# Redesigning a nanobody against a flagellar FlbD family protein

The target was a bacterial flagellar FlbD family protein.

Target sequence: MIELTKIDGEKILVNADEIETVESAFDTTITLKSGRKIIVKENKTLIAELVILYKRECNKGLFRDEQ

Starting nanobody, numbered sequentially like the target: QVQLQESGGGLVQAGGSLRLSCAVSGSTIRLLLLDWYRQAPGKQRELVASLTSRGTTNYADSVKGRFTITRDNAKNTVYLQMNSLKPEDTAVYYCHAAVIERDYYIRASRYWGQGTQVTVSS

Predicted starting complex, target first:
């Protein structure tokens, strides 16, 4: 899960695997695979970096040292 | 916490150049990206350029080929080199930073500078 901020200031958790497109004009529109659209304050560059960090955390489980 | 201070704005003729600076202070270990935004009178604030801690850059279409974002890690400063300036580039330019938070889920805190005025005369 990544945390994003809606334009009204509400924090939401988004499943990064459900993100289909991210379009930035003045605000950022996230289109989910369901077709649902969410408008957030984070720009597309920041969202891309958060998704990269999310995927890295998911892959850490592949190197199970201790749980 | 991160603090941002812009400088280098001013009045310049169309076709001219300016370099904006953004001094970054505070804890920068978890700095994820640095951006420049701008806001012209009567318009919404728009993203101009982004630079990630990984070295990736992105630019708004309106400034591609004319503006370059760079960082000097030794000085903790990000720059926006603005070339071939147009009257349409007239705006207050803001530095913006995102810092990754340690938490159960991936998130960032966002910080803004106070802005610096750029005015491009014809």
């Amino acid at each position: 899960m990544i945390e994003l901020t809606k334009i009204d200031g509400e924090k939401i958790l988004v499943n990064a695997d459900e993100i289909e497109t991210v379009e930035s004009a003045f605000d950022t529109t996230i289109t989910l695979k369901s077709g649902r659209k969410i408008i957030v304050k984070e720009n597309k560059t920041l969202i891309a970096e958060l998704v990269i960090l999310y995927k890295r955390e998911c892959n850490k489980g592949l190197f199970r040292d201790e749980q | 916490q991160v603090q941002l201070q812009e400088s280098g704005g001013g009045l310049v003729q169309a076709g001219g150049s300016l370099r904006l600076s953004c001094a970054v202070s505070g804890s920068t270990i978890r700095l994820l990206l640095l951006d420049w935004y701008r806001q012209a009178p009567g318009k919404q604030r728009e993203l101009v350029a982004s630079l990630t801690s990984r070295g990736t850059t992105n630019y708004a279409d309106s400034v591609k080929g004319r503006f370059t974002i760079t960082r000097d890690n030794a000085k903790n400063t990000v720059y926006l080199q603005m070339n071939s300036l147009k009257p349409e580039d007239t705006a207050v330019y803001y530095c913006h930073a995102a810092v990754i938070e340690r938490d159960y889920y991936i998130r960032a805190s966002r910080y803004w500078g106070q802005g610096t005025q750029v005015t491009v005369s014809s």

All structures and binding outcomes here were computed, not measured.

## A98Y and I106M

In the nanobody's CDR3 loop, Ala98 rested on the target's Leu46. Ile106 touched target Ile2, Leu50, Leu53 and Tyr54, and made backbone hydrogen bonds with Met1 and Glu3.

Computed binding went down sharply, and no reliable pose emerged. Tyrosine may have been too large for alanine's space, though methionine could share the blame.

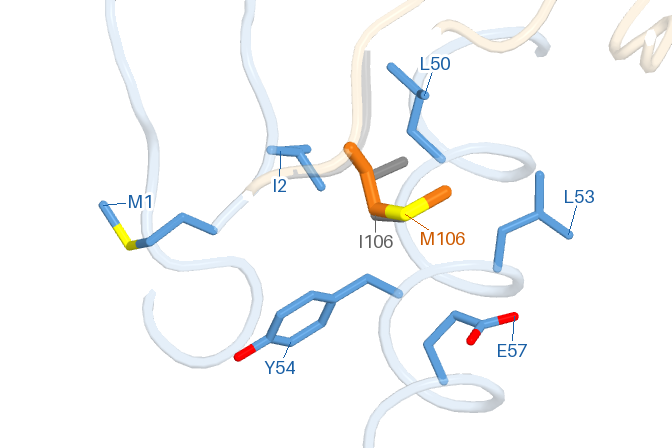
I106M near target Leu50, Leu53 and Tyr54, with the old side chain gray, the new one orange and target residues blue. Only one of the repeated predictions is pictured each time, with dashes for its possible hydrogen bonds; the description keeps to bonds found in a majority of the models.

## L33K, Y104R and I106V

Leu33 in CDR1 lay against the target's Leu46, Tyr104 in CDR3 had no lasting contact, and Ile106 sat among hydrophobic target residues.

The modelled interface improved, and this design became the parent. Lys33 kept the Leu46 contact and added hydrogen bonds to target Asn43 and Thr45. Val106 still touched Leu50, Leu53 and Tyr54, while Arg104 found no steady partner. Lysine's greasy stem and polar tip plausibly suited this mixed surface, although its effect was not isolated.

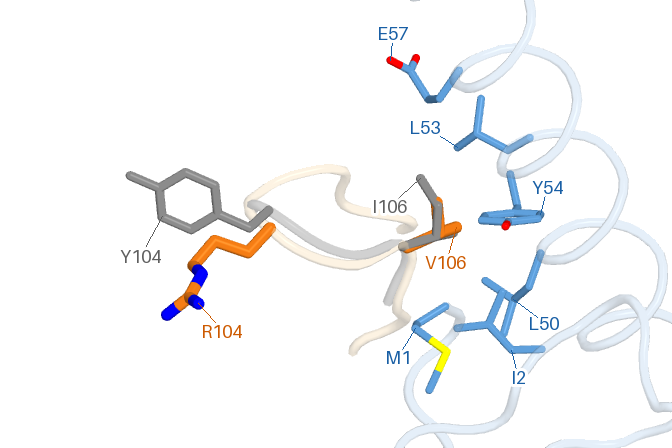
I106V and Y104R, with target Leu50, Leu53 and Tyr54.

## S53N, Y105W and A108W

Ser53 in CDR2 made no consistent contact. In CDR3, Tyr105 leaned on the target's Leu13 and Ala108 on its Leu46.

These replacements were predicted to impair binding severely. The design could not be placed confidently, perhaps because the added tryptophans crowded the interface.

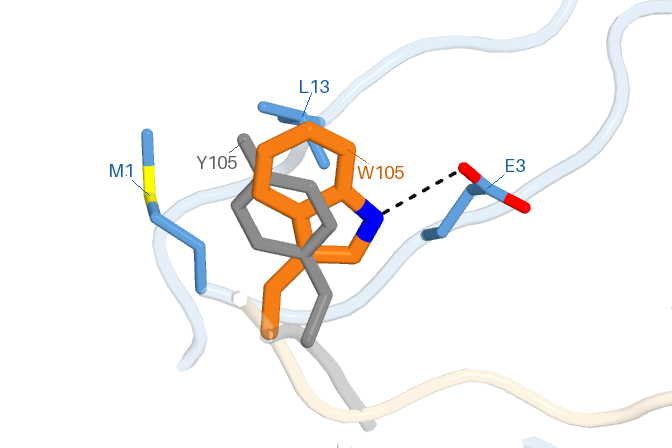
Y105W beside target Met1, Glu3 and Leu13.

## S50N and R54A

In CDR2, Ser50 hydrogen-bonded to the target's Thr45, and Arg54 formed a salt bridge with its Glu49.

Computed binding went down. Asn50 preserved the hydrogen bond, but alanine could not pair with Glu49. Losing that bridge probably mattered, even though nanobody Ser53 picked up a hydrogen bond to the glutamate.

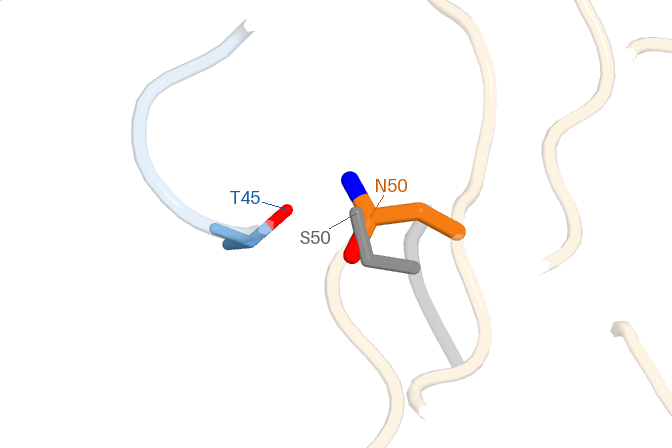
S50N next to target Thr45.

## I100L, V106L and R110Y

Within CDR3, Ile100 covered the target's Leu46, Leu50 and Leu53, and Val106 met Leu50, Leu53 and Tyr54. Arg110 lay along target Lys41, Glu42 and Leu46.

The modelled interface deteriorated badly, leaving no trustworthy pose. The leucines kept the hydrophobic character but changed the branching, so shape may have mattered, as may the loss of arginine.

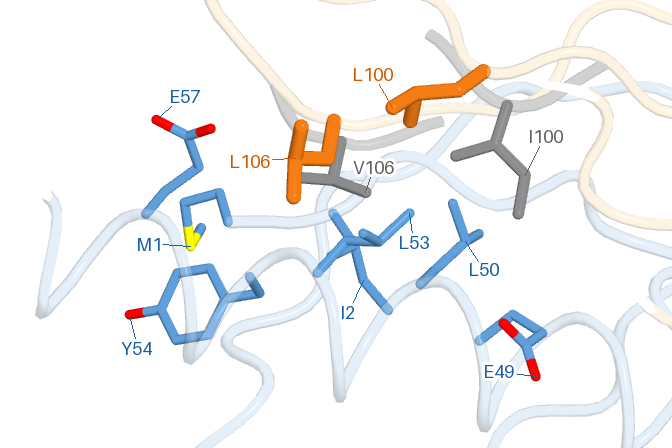
V106L and I100L, with target Leu50, Leu53 and Tyr54.

## T28R and V106W

Thr28 in CDR1 had no regular partner. Val106 touched the target's Leu50, Leu53 and Tyr54, with its backbone bonded to Glu3.

This pair was predicted to improve binding greatly and became the new parent. Trp106 kept the backbone bond and the contacts with Leu53 and Tyr54, and added a hydrogen bond to target Glu57. Its broad ring can cover hydrophobic surface while its NH donates to an acid. That seems the likelier explanation, since Arg28 made no steady contact, but neither replacement was tested alone.

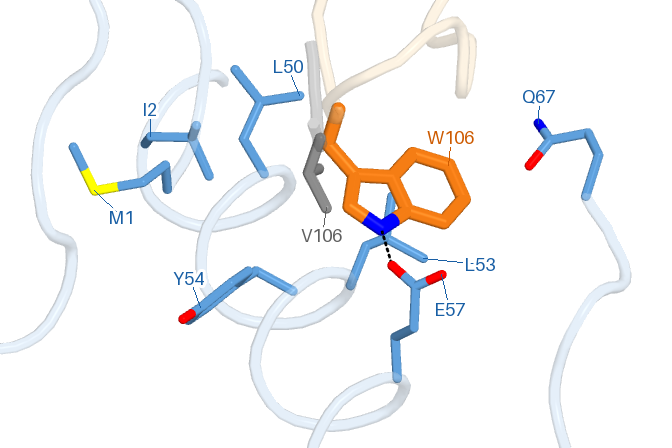
V106W among target Leu53, Tyr54 and Glu57.

## K33L, R102E and Y105N

The parent's Lys33 bonded to the target's Asn43 and Thr45. In CDR3, Arg102 formed a salt bridge with target Glu57, and Tyr105 rested on Met1 and Leu13.

The combination was expected to hurt considerably and gave no dependable pose. Leucine lacks lysine's hydrogen-bonding tip, and Glu102 might have repelled Glu57.

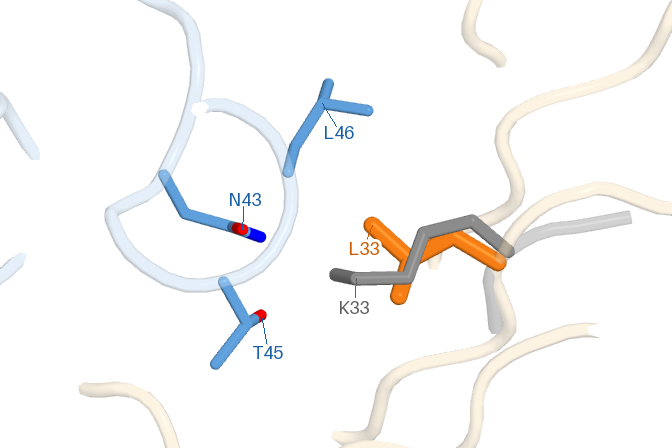
K33L laid onto the parent's pose, with target Asn43, Thr45 and Leu46.

## I100T and R102N

Ile100 sat on the target's Leu46, Leu50 and Leu53, while Arg102 paired with its Glu57.

Computed binding fell steeply, and the placement became uncertain. Threonine is a smaller, more polar partner for leucines, and asparagine cannot form a salt bridge. Either could have been responsible.

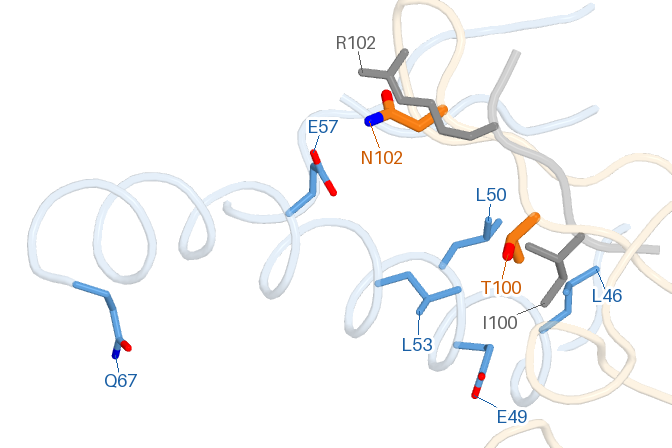
I100T and R102N, with target Leu46, Leu50, Leu53 and Glu57.

## K33L, R107W and A108F

Lys33 bonded to the target's Asn43 and Thr45, CDR3's Arg107 made a salt bridge with its Glu3, and Ala108 touched its Leu46.

A large deterioration of the modelled interface followed, with no convincing pose. Trading polar partners for hydrophobic bulk probably suited this surface poorly.

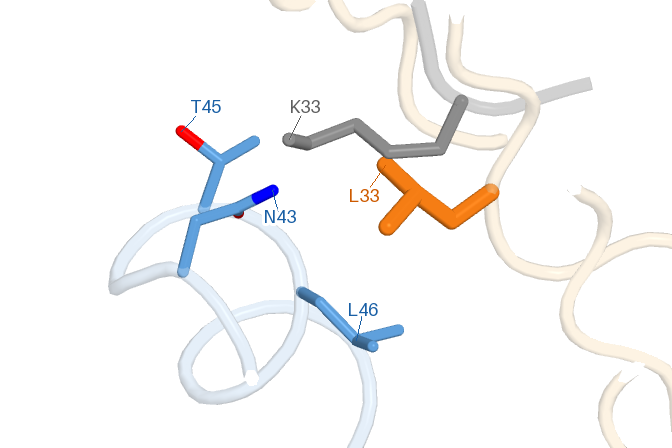
K33L near target Asn43, Thr45 and Leu46.

## T52S, R102F and Y105R

Thr52 in CDR2 pressed against the target's Glu49, Arg102 paired with its Glu57, and Tyr105 touched its Met1 and Leu13.

This design was predicted to impair binding. Ser52 and Phe102 only grazed their partners. Arg105 gained a salt bridge to target Glu3, but the Arg54 bridge to Glu49 and the Trp106 hydrogen bond to Glu57 disappeared. The losses apparently outweighed the gain.

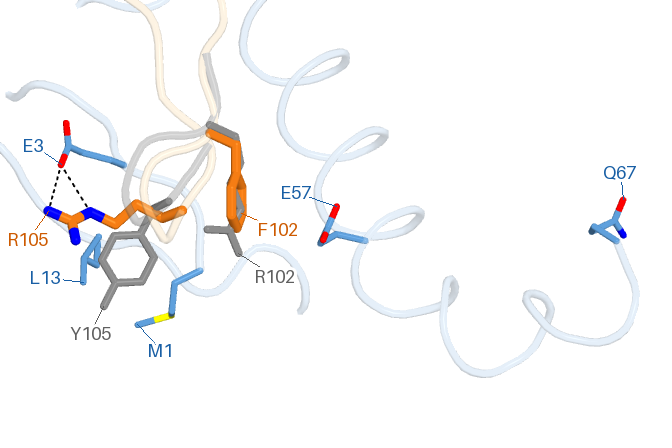
Y105R and R102F, with target Glu3, Leu13 and Glu57.

## T52I, R54K and Y105M

Thr52 and Arg54 both engaged the target's Glu49, while Tyr105 lay on its Met1 and Leu13.

Computed binding dropped a long way. Without a credible pose the cause stayed unclear, but keeping a positive charge at position 54 did not protect this combination.

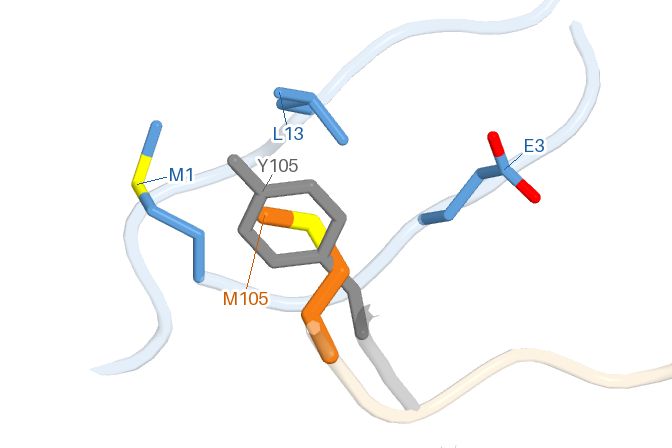
Y105M with target Met1, Glu3 and Leu13.

## R54S and I100L

Arg54 bridged to the target's Glu49, and Ile100 covered its Leu46, Leu50 and Leu53.

The replacements were expected to hurt badly. Leu100 still reached those leucines, but Ser54 lost hold of the target, and Arg107 lost its bridge to target Glu3. The missing charge pairs offered the simplest explanation, though leucine may have disturbed the loop.

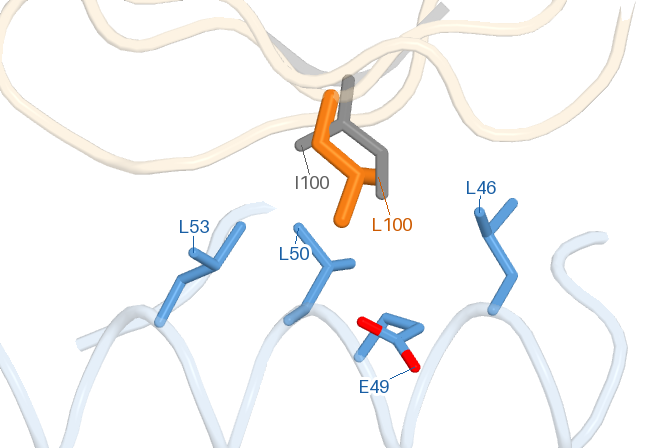
I100L against target Leu46, Glu49, Leu50 and Leu53.

## K33R and Y105R

Lys33 hydrogen-bonded to the target's Asn43 and Thr45, and Tyr105 contacted its Met1 and Leu13.

The modelled interface deteriorated greatly. Arg33 gave up those hydrogen bonds and paired with target Glu49, which lost its bridge to Arg54. Arg105 paired with target Glu3 but left Met1. Charge alone seemed insufficient: the longer arginine at position 33 may simply have taken another residue's partner.

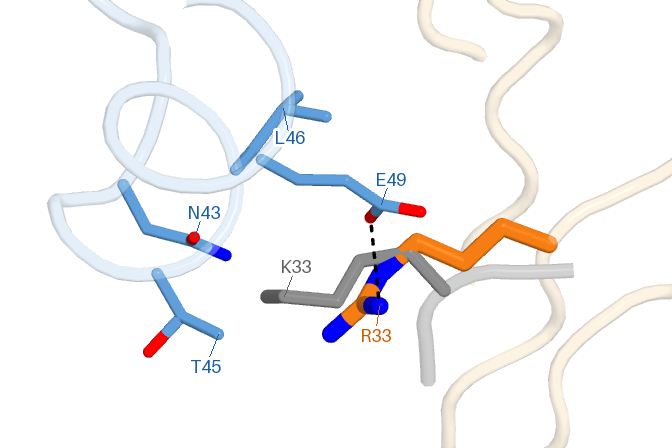
K33R near target Asn43, Thr45 and Glu49.

## R102L, W106G and R110E

Arg102 and Trp106 both bonded to the target's Glu57, and Trp106 also covered Leu53 and Tyr54. Arg110 touched target Glu42 and Leu46, along with the like-charged Lys41.

Computed binding went down heavily. Gly106 made only backbone bonds, and although Leu102 reached Leu53 and Tyr54, it could not bond to Glu57. Glu110 probably introduced repulsion from Glu42.

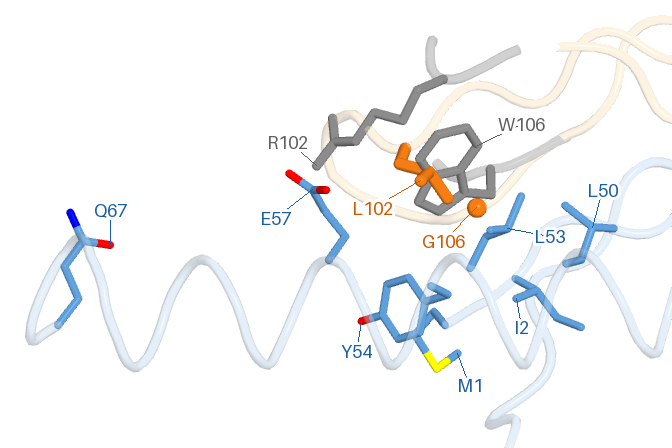
W106G and R102L, with target Leu53, Tyr54 and Glu57.

## R28T, K33L and W106I

Arg28 had no stable contact, Lys33 bonded to the target's Asn43 and Thr45, and Trp106 bonded to its Glu57. All three replacements restored starting residues.

The reversal was predicted to impair binding strongly. Leu33 and Ile106 made hydrophobic contacts but no side-chain hydrogen bonds, supporting the idea that lysine and tryptophan contributed through their polar groups.

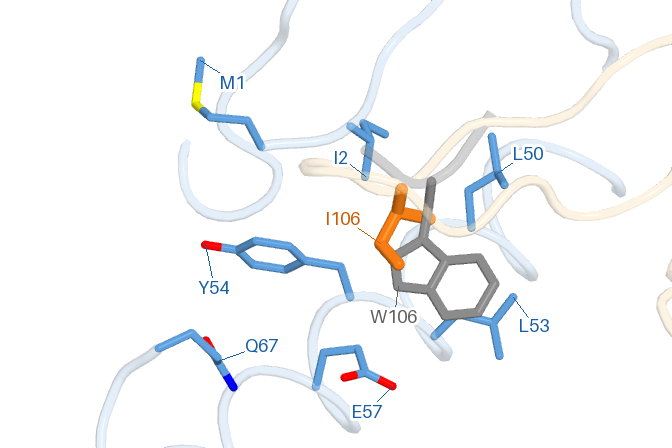
W106I with target Ile2, Leu50, Tyr54 and Glu57.

## R102K and Y105N

Arg102 paired with the target's Glu57, and Tyr105 rested on its Met1 and Leu13.

The modelled interface deteriorated markedly. Both new residues kept those partners, yet the nanobody shifted and Lys33 lost its bonds to target Asn43 and Thr45. The local contacts did not explain the movement.

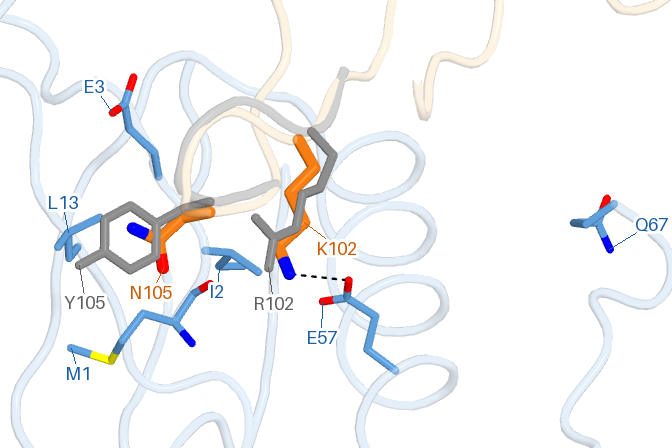
Y105N and R102K, with target Met1, Leu13 and Glu57.

## What the target wants

The best design carried T28R, L33K, Y104R and I106W. It was predicted to bind far better than the start, with moderate confidence in its interface.

Final sequence: QVQLQESGGGLVQAGGSLRLSCAVSGSRIRLLKLDWYRQAPGKQRELVASLTSRGTTNYADSVKGRFTITRDNAKNTVYLQMNSLKPEDTAVYYCHAAVIERDRYWRASRYWGQGTQVTVSS

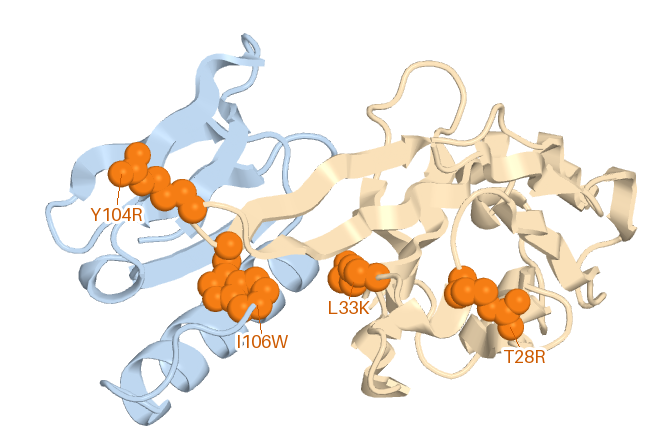
The final complex, with the target pale blue, the nanobody pale orange and side chains differing from the start as orange spheres.

The predictions favor hydrophobic cover for the target's helical Leu46, Leu50, Leu53 and Tyr54, supplied by nanobody Ile100 and Trp106 alongside small alanines at 98 and 108. Tyr105 suited target Met1 and Leu13, while framework residues including Tyr37 and Trp112 met target Phe26.

Around that patch, they favor well-placed polar groups: Lys33 for target Asn43 and Thr45, Arg54 for Glu49, Arg102 and the Trp106 NH for Glu57, and Arg107 for Glu3.

They argue against large rings at 98 or 108, stripping away those polar partners, and assuming that lysine and arginine are interchangeable. Because replacements always came in groups, each single-position preference remains an inference.